# An antibody against an MPN domain, residue by residue

The starting design is an antibody Fv that sits across helices and loops of a bacterial MPN domain-containing protein, mostly through its heavy chain. All structures and binding effects here are computed, not measured.

Target sequence: MGLFGFGKTAVHISRSVYEEILNHARESYPNECCGVLVGANYGGERKIFESHRATNANTDRAHDRYIIEANEFNLIDKMARSQSMDIMGFYHSHPDHPDKPSETDRQEGQTGYSYIIISVKGGKDTSMRSWMIEEDTSPFTEEKIKVLENQ

Starting design: VH: QVQLQQSGPRLVRPSQTLSLTCAISGDSVTSSAYSWSWIRQSPSRGLEWLGRTYYRSRWENYYAVSVKSRITVNPDTSRNQFTLQLNSVTPEDTALYYCARVPRFGPLKGGFDYWGQGTLVTVSS VL: QSALTQPASVSGSPGQSITISCTGTSSAVGKGYFVSWYQQHPDKAPKVLLYDVSKRPSGVSSRFSGSKSGNTASLTISGLQAEDQADYHCSSKAGAYTFVFGGGTKLTVL

In silico complex, binder last:
């Protein structure tokens, strides 16, 4: 049995982004947090250099989901493009649950983005994985996270 | 206050190309937060979504299967507009055509929140 | 893509409540945090009434409400008024980036 998707894609994130999104997830525990990842695509590899915390507009669902308002997205997008960057993906946390996508995450997911999911257990025990959708009908496929030093 | 203003011919002959333009004010066609759609309405088929374009690092296009082989939706960033081109039209393409904006994010995602005024296009010889 | 089925017409009297259904033949409505409703008066463009099943945008009367059960979304109009006489359309996501509309429902206020 092979690990589907690991050999095809990776997402690179700067050390500062890696640490910041973990901090956001711990600070928000026991609540879900979310945010936007900014960077550039180099030859098919996404490199993430900035993260922006976002307000989760969803507070009332039977299956938790995060919602980022279009106007908040638009402001971050304009800032990224002014620096010759683009939105590369999103992150959100799963307090006391695995760093794997839920059914709701799949329903809301879009192709062309990296989706970083951060598990925070007991407010302290953290892990993260990154996920992507190759085609409209595909399930989430895990991407390897590679941390860039001095970023 | 976002407004969508349509223009284009109202009569097109069979086998020719139908071309319509939607001019945007109060927003930018290049915004990645929104997508820009064409929809048509006829007595026999009701409202029918035709296709969309939006910017995400590059322009992305998606089309309804029923028209996919004949349709193109193009942005015109210099005029802040987007266009519909539908090739090889027949009388079955006679309809009231609308452009509309669709948010890509947020609680209002996927709803057609602003509509153009509509353009009735008749396809006949 | 999946079709959305609406009744062709419904009617009601001023002050009453009516409900218009929108039923999908696919899991799109059943998955749908994404069913939307539009009101269309004669010779006018559609106007959005509800997003994501039940979300009401600013400026839409609280008389309009929405719900979903299984593969059926419902629009309820309470306190029916003469100006509610119009066509009503539902829409849903057909795929990740594509959409479908229902056949529309003509509401007559008697």
């Amino acid at each position: 049995m092979g690990l589907f998707g690991f050999g095809k894609t990776a997402v690179h994130i700067s050390r500062s982004v890696y640490e910041e999104i973990l901090n956001h997830a711990r600070e928000s525990y026991p609540n879900e947090c979310c945010g936007v990842l900014v960077g550039a695509n180099y030859g098919g590899e996404r490199k993430i250099f900035e993260s922006h915390r976002a307000t989760n507009a969803n507070t009332d669902r039977a299956h938790d989901r995060y919602i980022i308002e279009a106007n908040e997205f638009n402001l971050i997008d304009k800032m990224a493009r002014s620096q010759s960057m683009d939105i590369m993906g999103f992150y959100h946390s799963h307090p006391d649950h695995p760093d794997k996508p839920s059914e709701t995450d799949r329903q809301e997911g879009q192709t062309g983005y990296s989706y970083i999911i951060i598990s925070v257990k007991g407010g302290k025990d953290t892990s993260m994985r990154s996920w992507m959708i190759e085609e409209d009908t595909s399930p989430f496929t895990e991407e390897k996270i590679k941390v860039l030093e001095n970023q | 206050q976002v407004q969508l203003q349509q223009s284009g011919p109202r009569l097109v002959r069979p086998s020719q190309t139908l071309s319509l333009t939607c001019a945007i004010s109060g927003d930018s066609v290049t915004s990645s937060a929104y997508s820009w759609s064409w929809i048509r309405q006829s007595p026999s088929r009701g409202l029918e979504w035709l296709g969309r374009t939006y910017y995400r690092s590059r322009w992305e296009n998606y089309y309804a299967v029923s028209v996919k082989s004949r349709i193109t939706v193009n942005p015109d960033t210099s005029r802040n507009q987007f266009t519909l081109q539908l090739n090889s039209v027949t009388p079955e393409d006679t309809a009231l055509y609308y452009c509309a904006r669709v948010p890509r994010f947020g609680p209002l995602k996927g709803g057609f929140d602003y509509w153009g005024q509509g353009t009735l296009v008749t396809v006949s010889s | 893509q999946s079709a959305l089925t609406q009744p062709a017409s419904v009617s009601g009297s001023p002050g009453q409540s009516i409900t218009i259904s929108c039923t999908g033949t696919s899991s799109a409505v059943g998955k749908g945090y994404f069913v939307s409703w539009y009101q269309q008066h004669p010779d006018k463009a559609p106007k959005v009434l509800l997003y994501d099943v039940s979300k009401r945008p600013s400026g839409v009367s609280s008389r309009f409400s929405g719900s979903k059960s299984g593969n059926t979304a419902s629009l309820t109009i309470s306190g029916l008024q003469a100006e509610d006489q119009a066509d009503y359309h539902c829409s849903s996501k057909a795929g990740a980036y594509t959409f479908v509309f229902g056949g529309g429902t003509k509401l007559t206020v008697l």

H: and L: mark the antibody's heavy and light chains, numbered sequentially, while unprefixed residues belong to the target.

In CDR-H3, H:Phe105 nestles against Phe73, Phe90 and Tyr113, H:Arg104 hydrogen-bonds to Gln110 and Tyr113, and H:Gly106 pairs backbones with Ile68. CDR-H1 lines the helix carrying Asn74 and Arg81. Salt bridges join H:Lys109 to Glu108 and L:Asp52 to Arg65.

## The second CDRs

Problem: Is H:serine 57 to arginine an improvement or a regression?

Solution: Neither; predicted binding is on par with the start. Arginine rests against Asp86, trading serine's hydrogen bond there for bonds to the Ile87 and Gly112 backbones, apparently an even exchange. The start remains the current lead, which changes only when a mutant beats it.

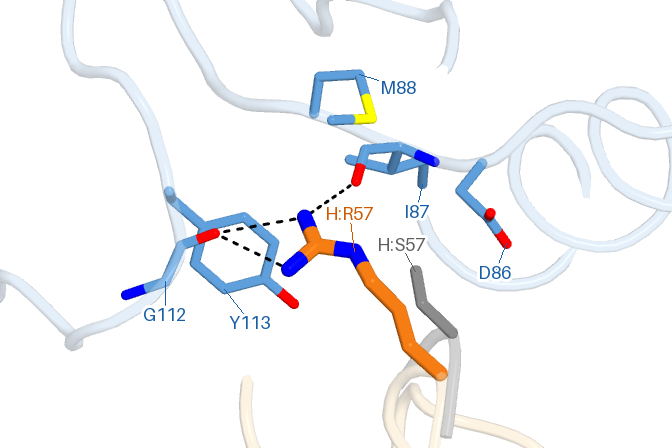
H:serine 57 to arginine, with the old side chain gray, the new one orange, and target residues including Asp86, Ile87 and Gly112 blue. Each close-up shows one of several predicted models, with close polar atoms joined by dashes; the discussion ignores those that don't recur across predictions.

Problem: How would binding shift with L:lysine 55 to glutamine?

Solution: It is not expected to shift. Neither side chain keeps a lasting contact with the target.

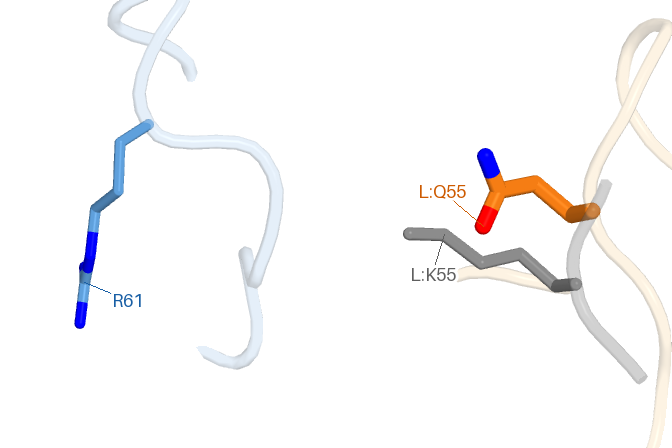
L:lysine 55 to glutamine, with target Arg61.

## Around the aromatic patch

Problem: Which direction does binding move with H:alanine 33 to arginine?

Solution: Sharply downward, in the prediction. Alanine fits against Phe73 and Asn74, probably leaving little room for a long, charged side chain. The mutant cannot be placed reliably, so its contacts are unknown.

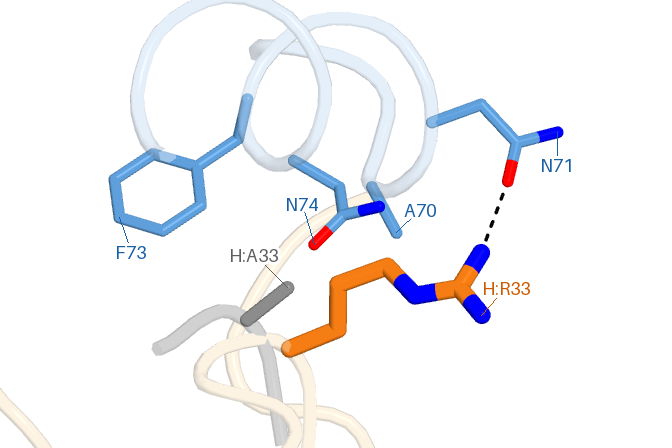
H:alanine 33 to arginine, with target Ala70, Phe73 and Asn74.

Problem: What's the verdict on H:phenylalanine 105 to tyrosine?

Solution: Unfavourable, with much weaker predicted binding. The ring still meets Phe73 and Phe90, but a hydrogen bond replaces its packing against Tyr113. That bond may not repay the cost of burying a hydroxyl.

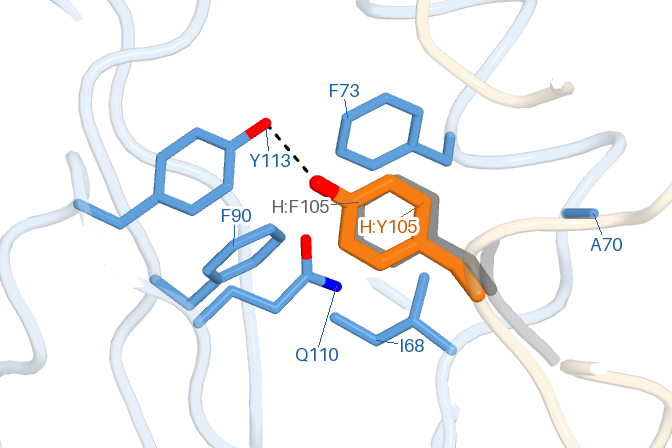
H:phenylalanine 105 to tyrosine, with target Phe73, Phe90 and Tyr113.

Problem: What is the impact of H:phenylalanine 105 to tryptophan?

Solution: Computed binding strength decreases. Tryptophan keeps phenylalanine's aromatic partners and also reaches Gln110, but the larger ring presumably fits less comfortably.

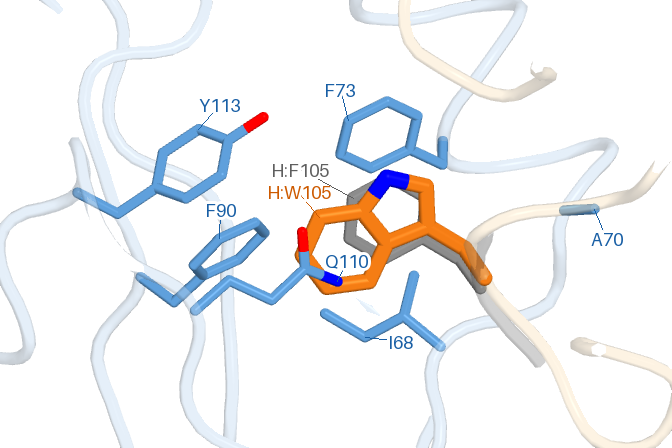
H:phenylalanine 105 to tryptophan, with target Phe73, Phe90, Gln110 and Tyr113.

Problem: Is H:arginine 56 to histidine a step forward or back?

Solution: Neither; modelled binding is about level. Histidine preserves arginine's packing against Tyr113, touches Gly112 and hydrogen-bonds to its backbone, suggesting that arginine's charge is dispensable.

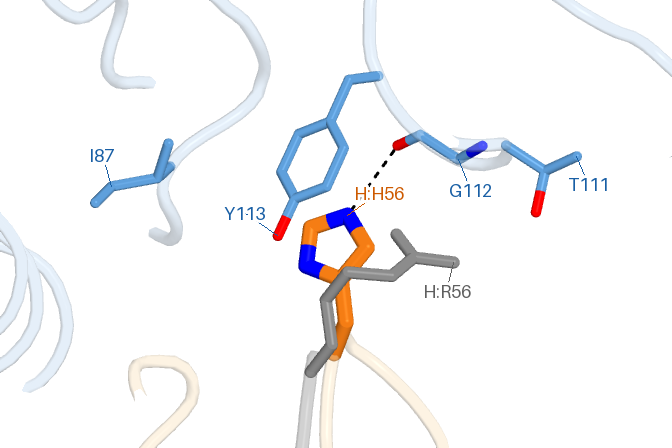
H:arginine 56 to histidine, with target Gly112 and Tyr113.

## The first CDRs and CDR-H3

Problem: How would binding respond to L:lysine 31 to asparagine?

Solution: It is predicted to hold steady. Lysine only grazes Gln107, whereas asparagine hydrogen-bonds to it through its own backbone. H:Lys109 also gains a bond to the Glu108 backbone, without evident benefit.

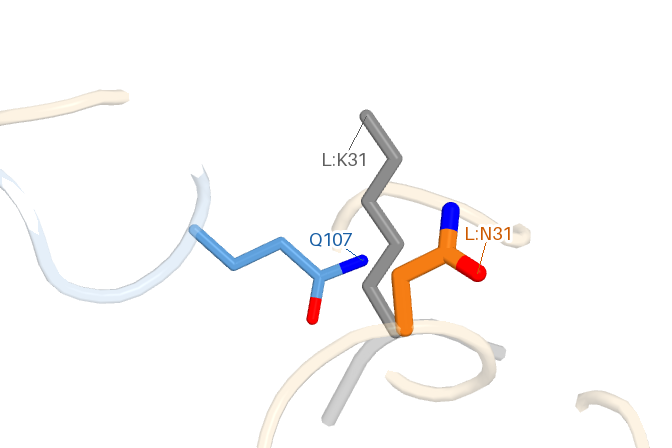
L:lysine 31 to asparagine, with target Gln107.

Problem: Which way does binding move with H:serine 31 to aspartate?

Solution: Upward, by prediction, and this mutant becomes the current lead. Serine's hydrogen bond to Asn74 fades to a faint touch, H:Ala33 loses its packing there, and L:Tyr97 settles against Thr111. These contacts do not readily explain the gain.

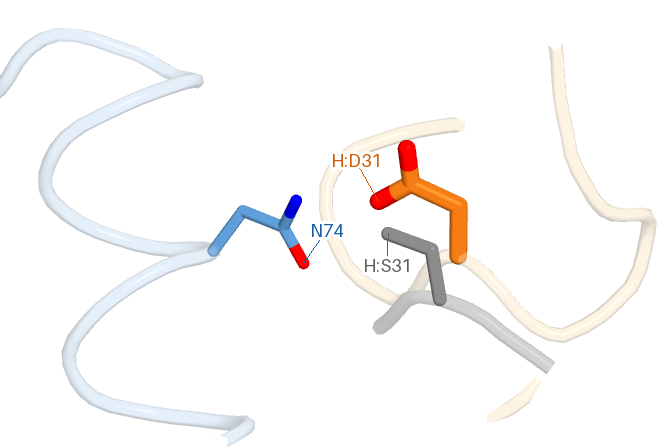
H:serine 31 to aspartate, with target Asn74.

Problem: What's the verdict on H:glycine 111 to valine?

Solution: Favourable: predicted binding improves, and the mutation is kept. Neither residue holds a target contact, so valine may act by restricting CDR-H3's flexibility. Elsewhere, hydrogen bonds form from H:Asp31 to Asn74, from L:Lys93 to the Gln107 backbone, and between the L:Ala96 and Asp136 backbones. H:Pro107 loses its packing against Glu69, as does L:Tyr33 against Gln107.

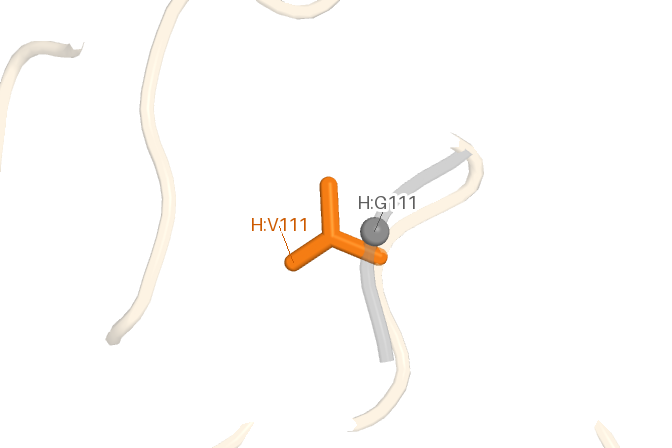
H:glycine 111 to valine, with no target residue near enough to draw.

Problem: What does H:serine 32 to tryptophan do to binding strength?

Solution: Computed strength falls steeply. Tryptophan exchanges serine's hydrogen bond to Asp77 for one to Tyr113 and presses against Phe73, Asp77, Ile87, Phe90 and Tyr113, while H:Arg56 gains a bond to the Thr111 backbone. The added contacts leave the loss unexplained, though crowding of the patch used by H:Phe105 is plausible.

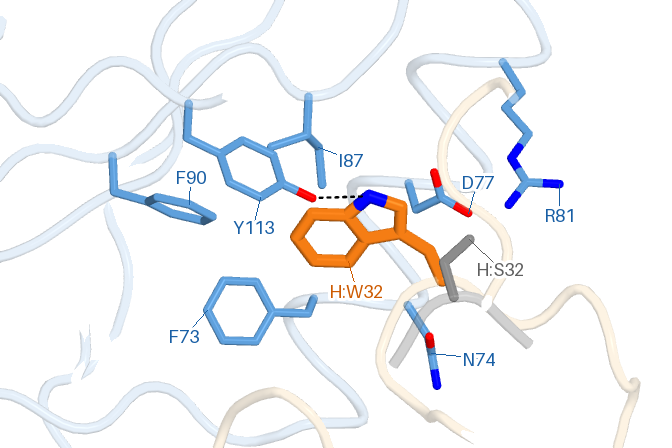
H:serine 32 to tryptophan, with target Phe73, Asp77, Phe90 and Tyr113.

## The light-chain rim

Problem: Is L:lysine 31 to leucine an improvement or a regression?

Solution: Neither; it is predicted to perform on par. In the current lead, lysine touches Glu103 and its backbone bonds to Gln107. Leucine gives up both while L:Tyr97 gains packing against Gln110, so lysine's contacts seem expendable.

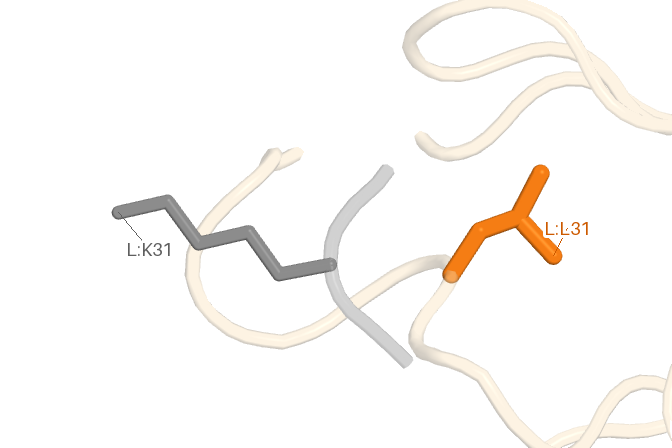
L:lysine 31 to leucine, with the old binder overlaid on the new pose and no target residue near enough to draw.

Problem: How would binding shift with L:lysine 55 to isoleucine?

Solution: No real shift is expected. Lysine now forms a salt bridge with Asp60 but sits near the positive Arg65, whereas isoleucine just brushes Asp60 and Arg61. L:Asp52 gains a salt bridge to Arg61 and L:Lys31 loses its Gln107 bond, so the changes may cancel.

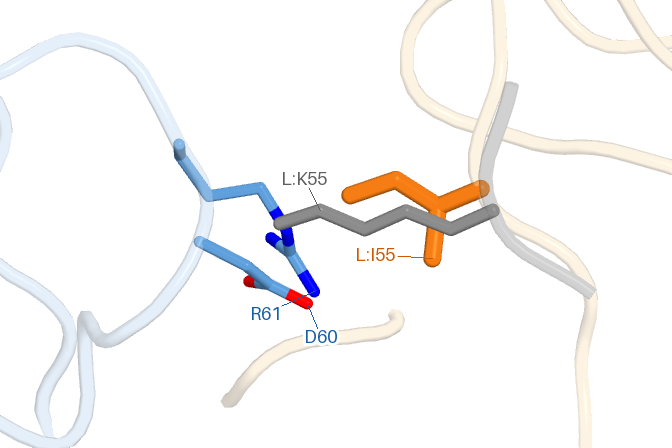
L:lysine 55 to isoleucine, with target Asp60 and Arg61.

## CDR-H2 and CDR-H1

Problem: Which direction does binding take with H:arginine 56 to tryptophan?

Solution: Far downward, as modelled. Arginine lies against Gly112 and Tyr113 and bonds to the Gly112 backbone, while the mutant has no trustworthy placement. Since histidine is tolerated, tryptophan's bulk is a likelier cause than the lost charge.

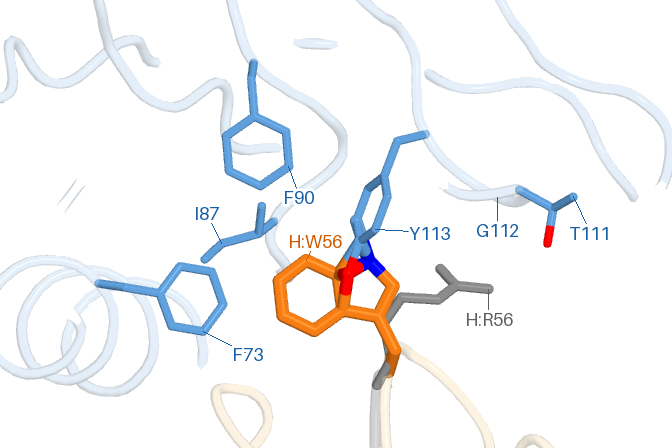
H:arginine 56 to tryptophan, with target Thr111, Gly112 and Tyr113.

Problem: What's the verdict on H:threonine 30 to tryptophan?

Solution: Neutral, with predicted binding about unchanged. Threonine now only skims Arg81; tryptophan leans on it and bonds to it through its own backbone. Perhaps offsetting this, H:Asp31 trades its Asn74 bond for packing, and the backbone pairing of L:Ala96 with Asp136 disappears.

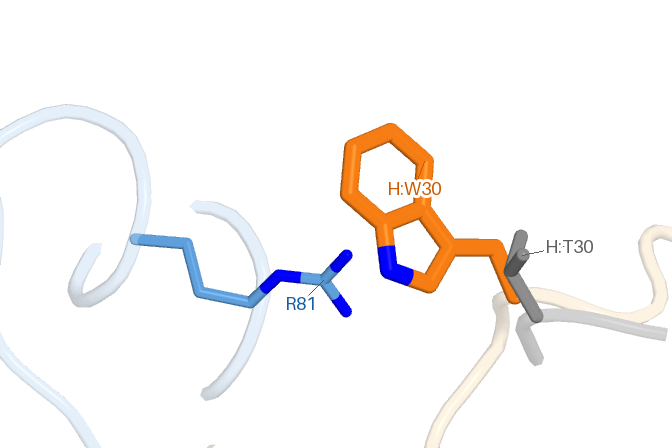
H:threonine 30 to tryptophan, with target Arg81.

Problem: What is the impact of H:aspartate 31 to threonine?

Solution: Computed binding strength is essentially unaffected. Packing replaces the hydrogen bond to Asn74. H:Pro107 regains Glu69 and L:Tyr97 meets Gln110, while L:Ala96 loses its backbone pairing with Asp136. A negative charge appears unnecessary here, though aspartate stays.

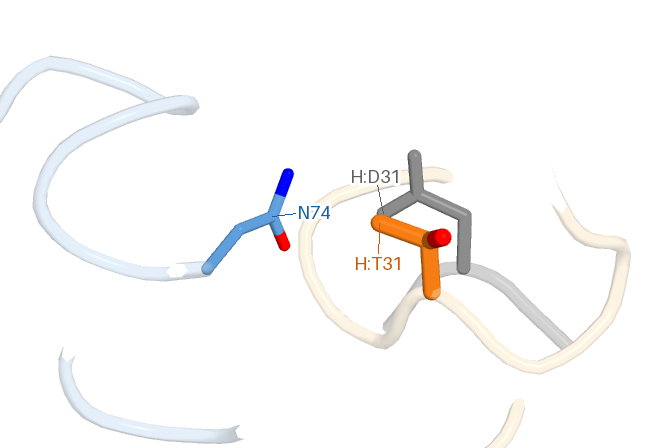
H:aspartate 31 to threonine, with target Asn74.

## CDR-L3

Problem: Does L:tyrosine 97 to asparagine improve on the current lead or fall behind it?

Solution: It improves predicted binding and is carried forward. Tyrosine lies against Thr111 and Asp136; asparagine hydrogen-bonds to Thr111 and retains its backbone's bond to Asp136. Neighbouring L:Thr98 gains packing against Asp136, suggesting that a smaller polar residue lets the loop sit more snugly.

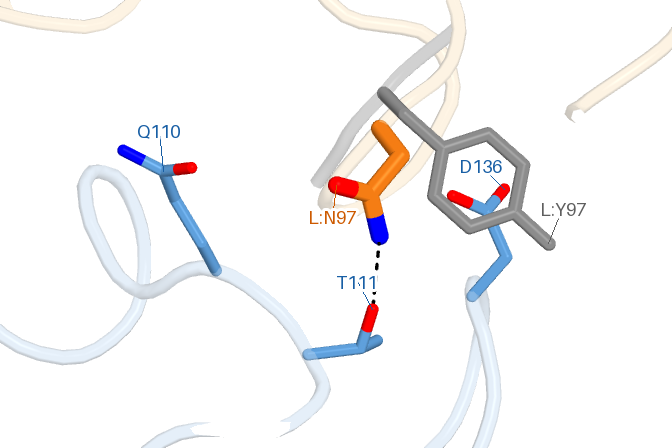
L:tyrosine 97 to asparagine, with target Gln110, Thr111 and Asp136.

## The whole interface

The best design combines H:serine 31 to aspartate, H:glycine 111 to valine and L:tyrosine 97 to asparagine. It is predicted to bind far better than the start, with a confidently modelled interface.

Final design: VH: QVQLQQSGPRLVRPSQTLSLTCAISGDSVTDSAYSWSWIRQSPSRGLEWLGRTYYRSRWENYYAVSVKSRITVNPDTSRNQFTLQLNSVTPEDTALYYCARVPRFGPLKGVFDYWGQGTLVTVSS VL: QSALTQPASVSGSPGQSITISCTGTSSAVGKGYFVSWYQQHPDKAPKVLLYDVSKRPSGVSSRFSGSKSGNTASLTISGLQAEDQADYHCSSKAGANTFVFGGGTKLTVL

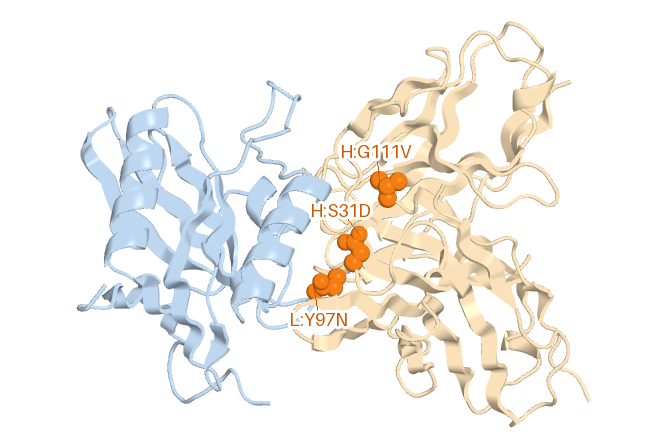
The final complex, with the target pale blue, the binder pale orange and side chains that differ from the start as orange spheres.

The predictions favour H:Phe105 against Phe73, Phe90 and Tyr113, with neither an added hydroxyl nor a larger ring. Nearby, they prefer small H:Ser32 and H:Ala33, and arginine or histidine at H:56. The polar contacts of H:Arg104, H:Gly106, H:Lys109 and L:Asp52 appear in both the starting and final designs, although no mutant tests them.

Around that core, the predictions favour aspartate or threonine at H:31 beside Asn74, asparagine at L:97 beside Thr111, and valine at H:111 behind the contact surface. H:30, H:57, L:31 and L:55 tolerate the mutations tried without gaining from them. The main thing to avoid is added bulk around the aromatic patch, such as tryptophan at H:32 or H:56 or arginine at H:33. There, even extra contacts can come with much weaker predicted binding.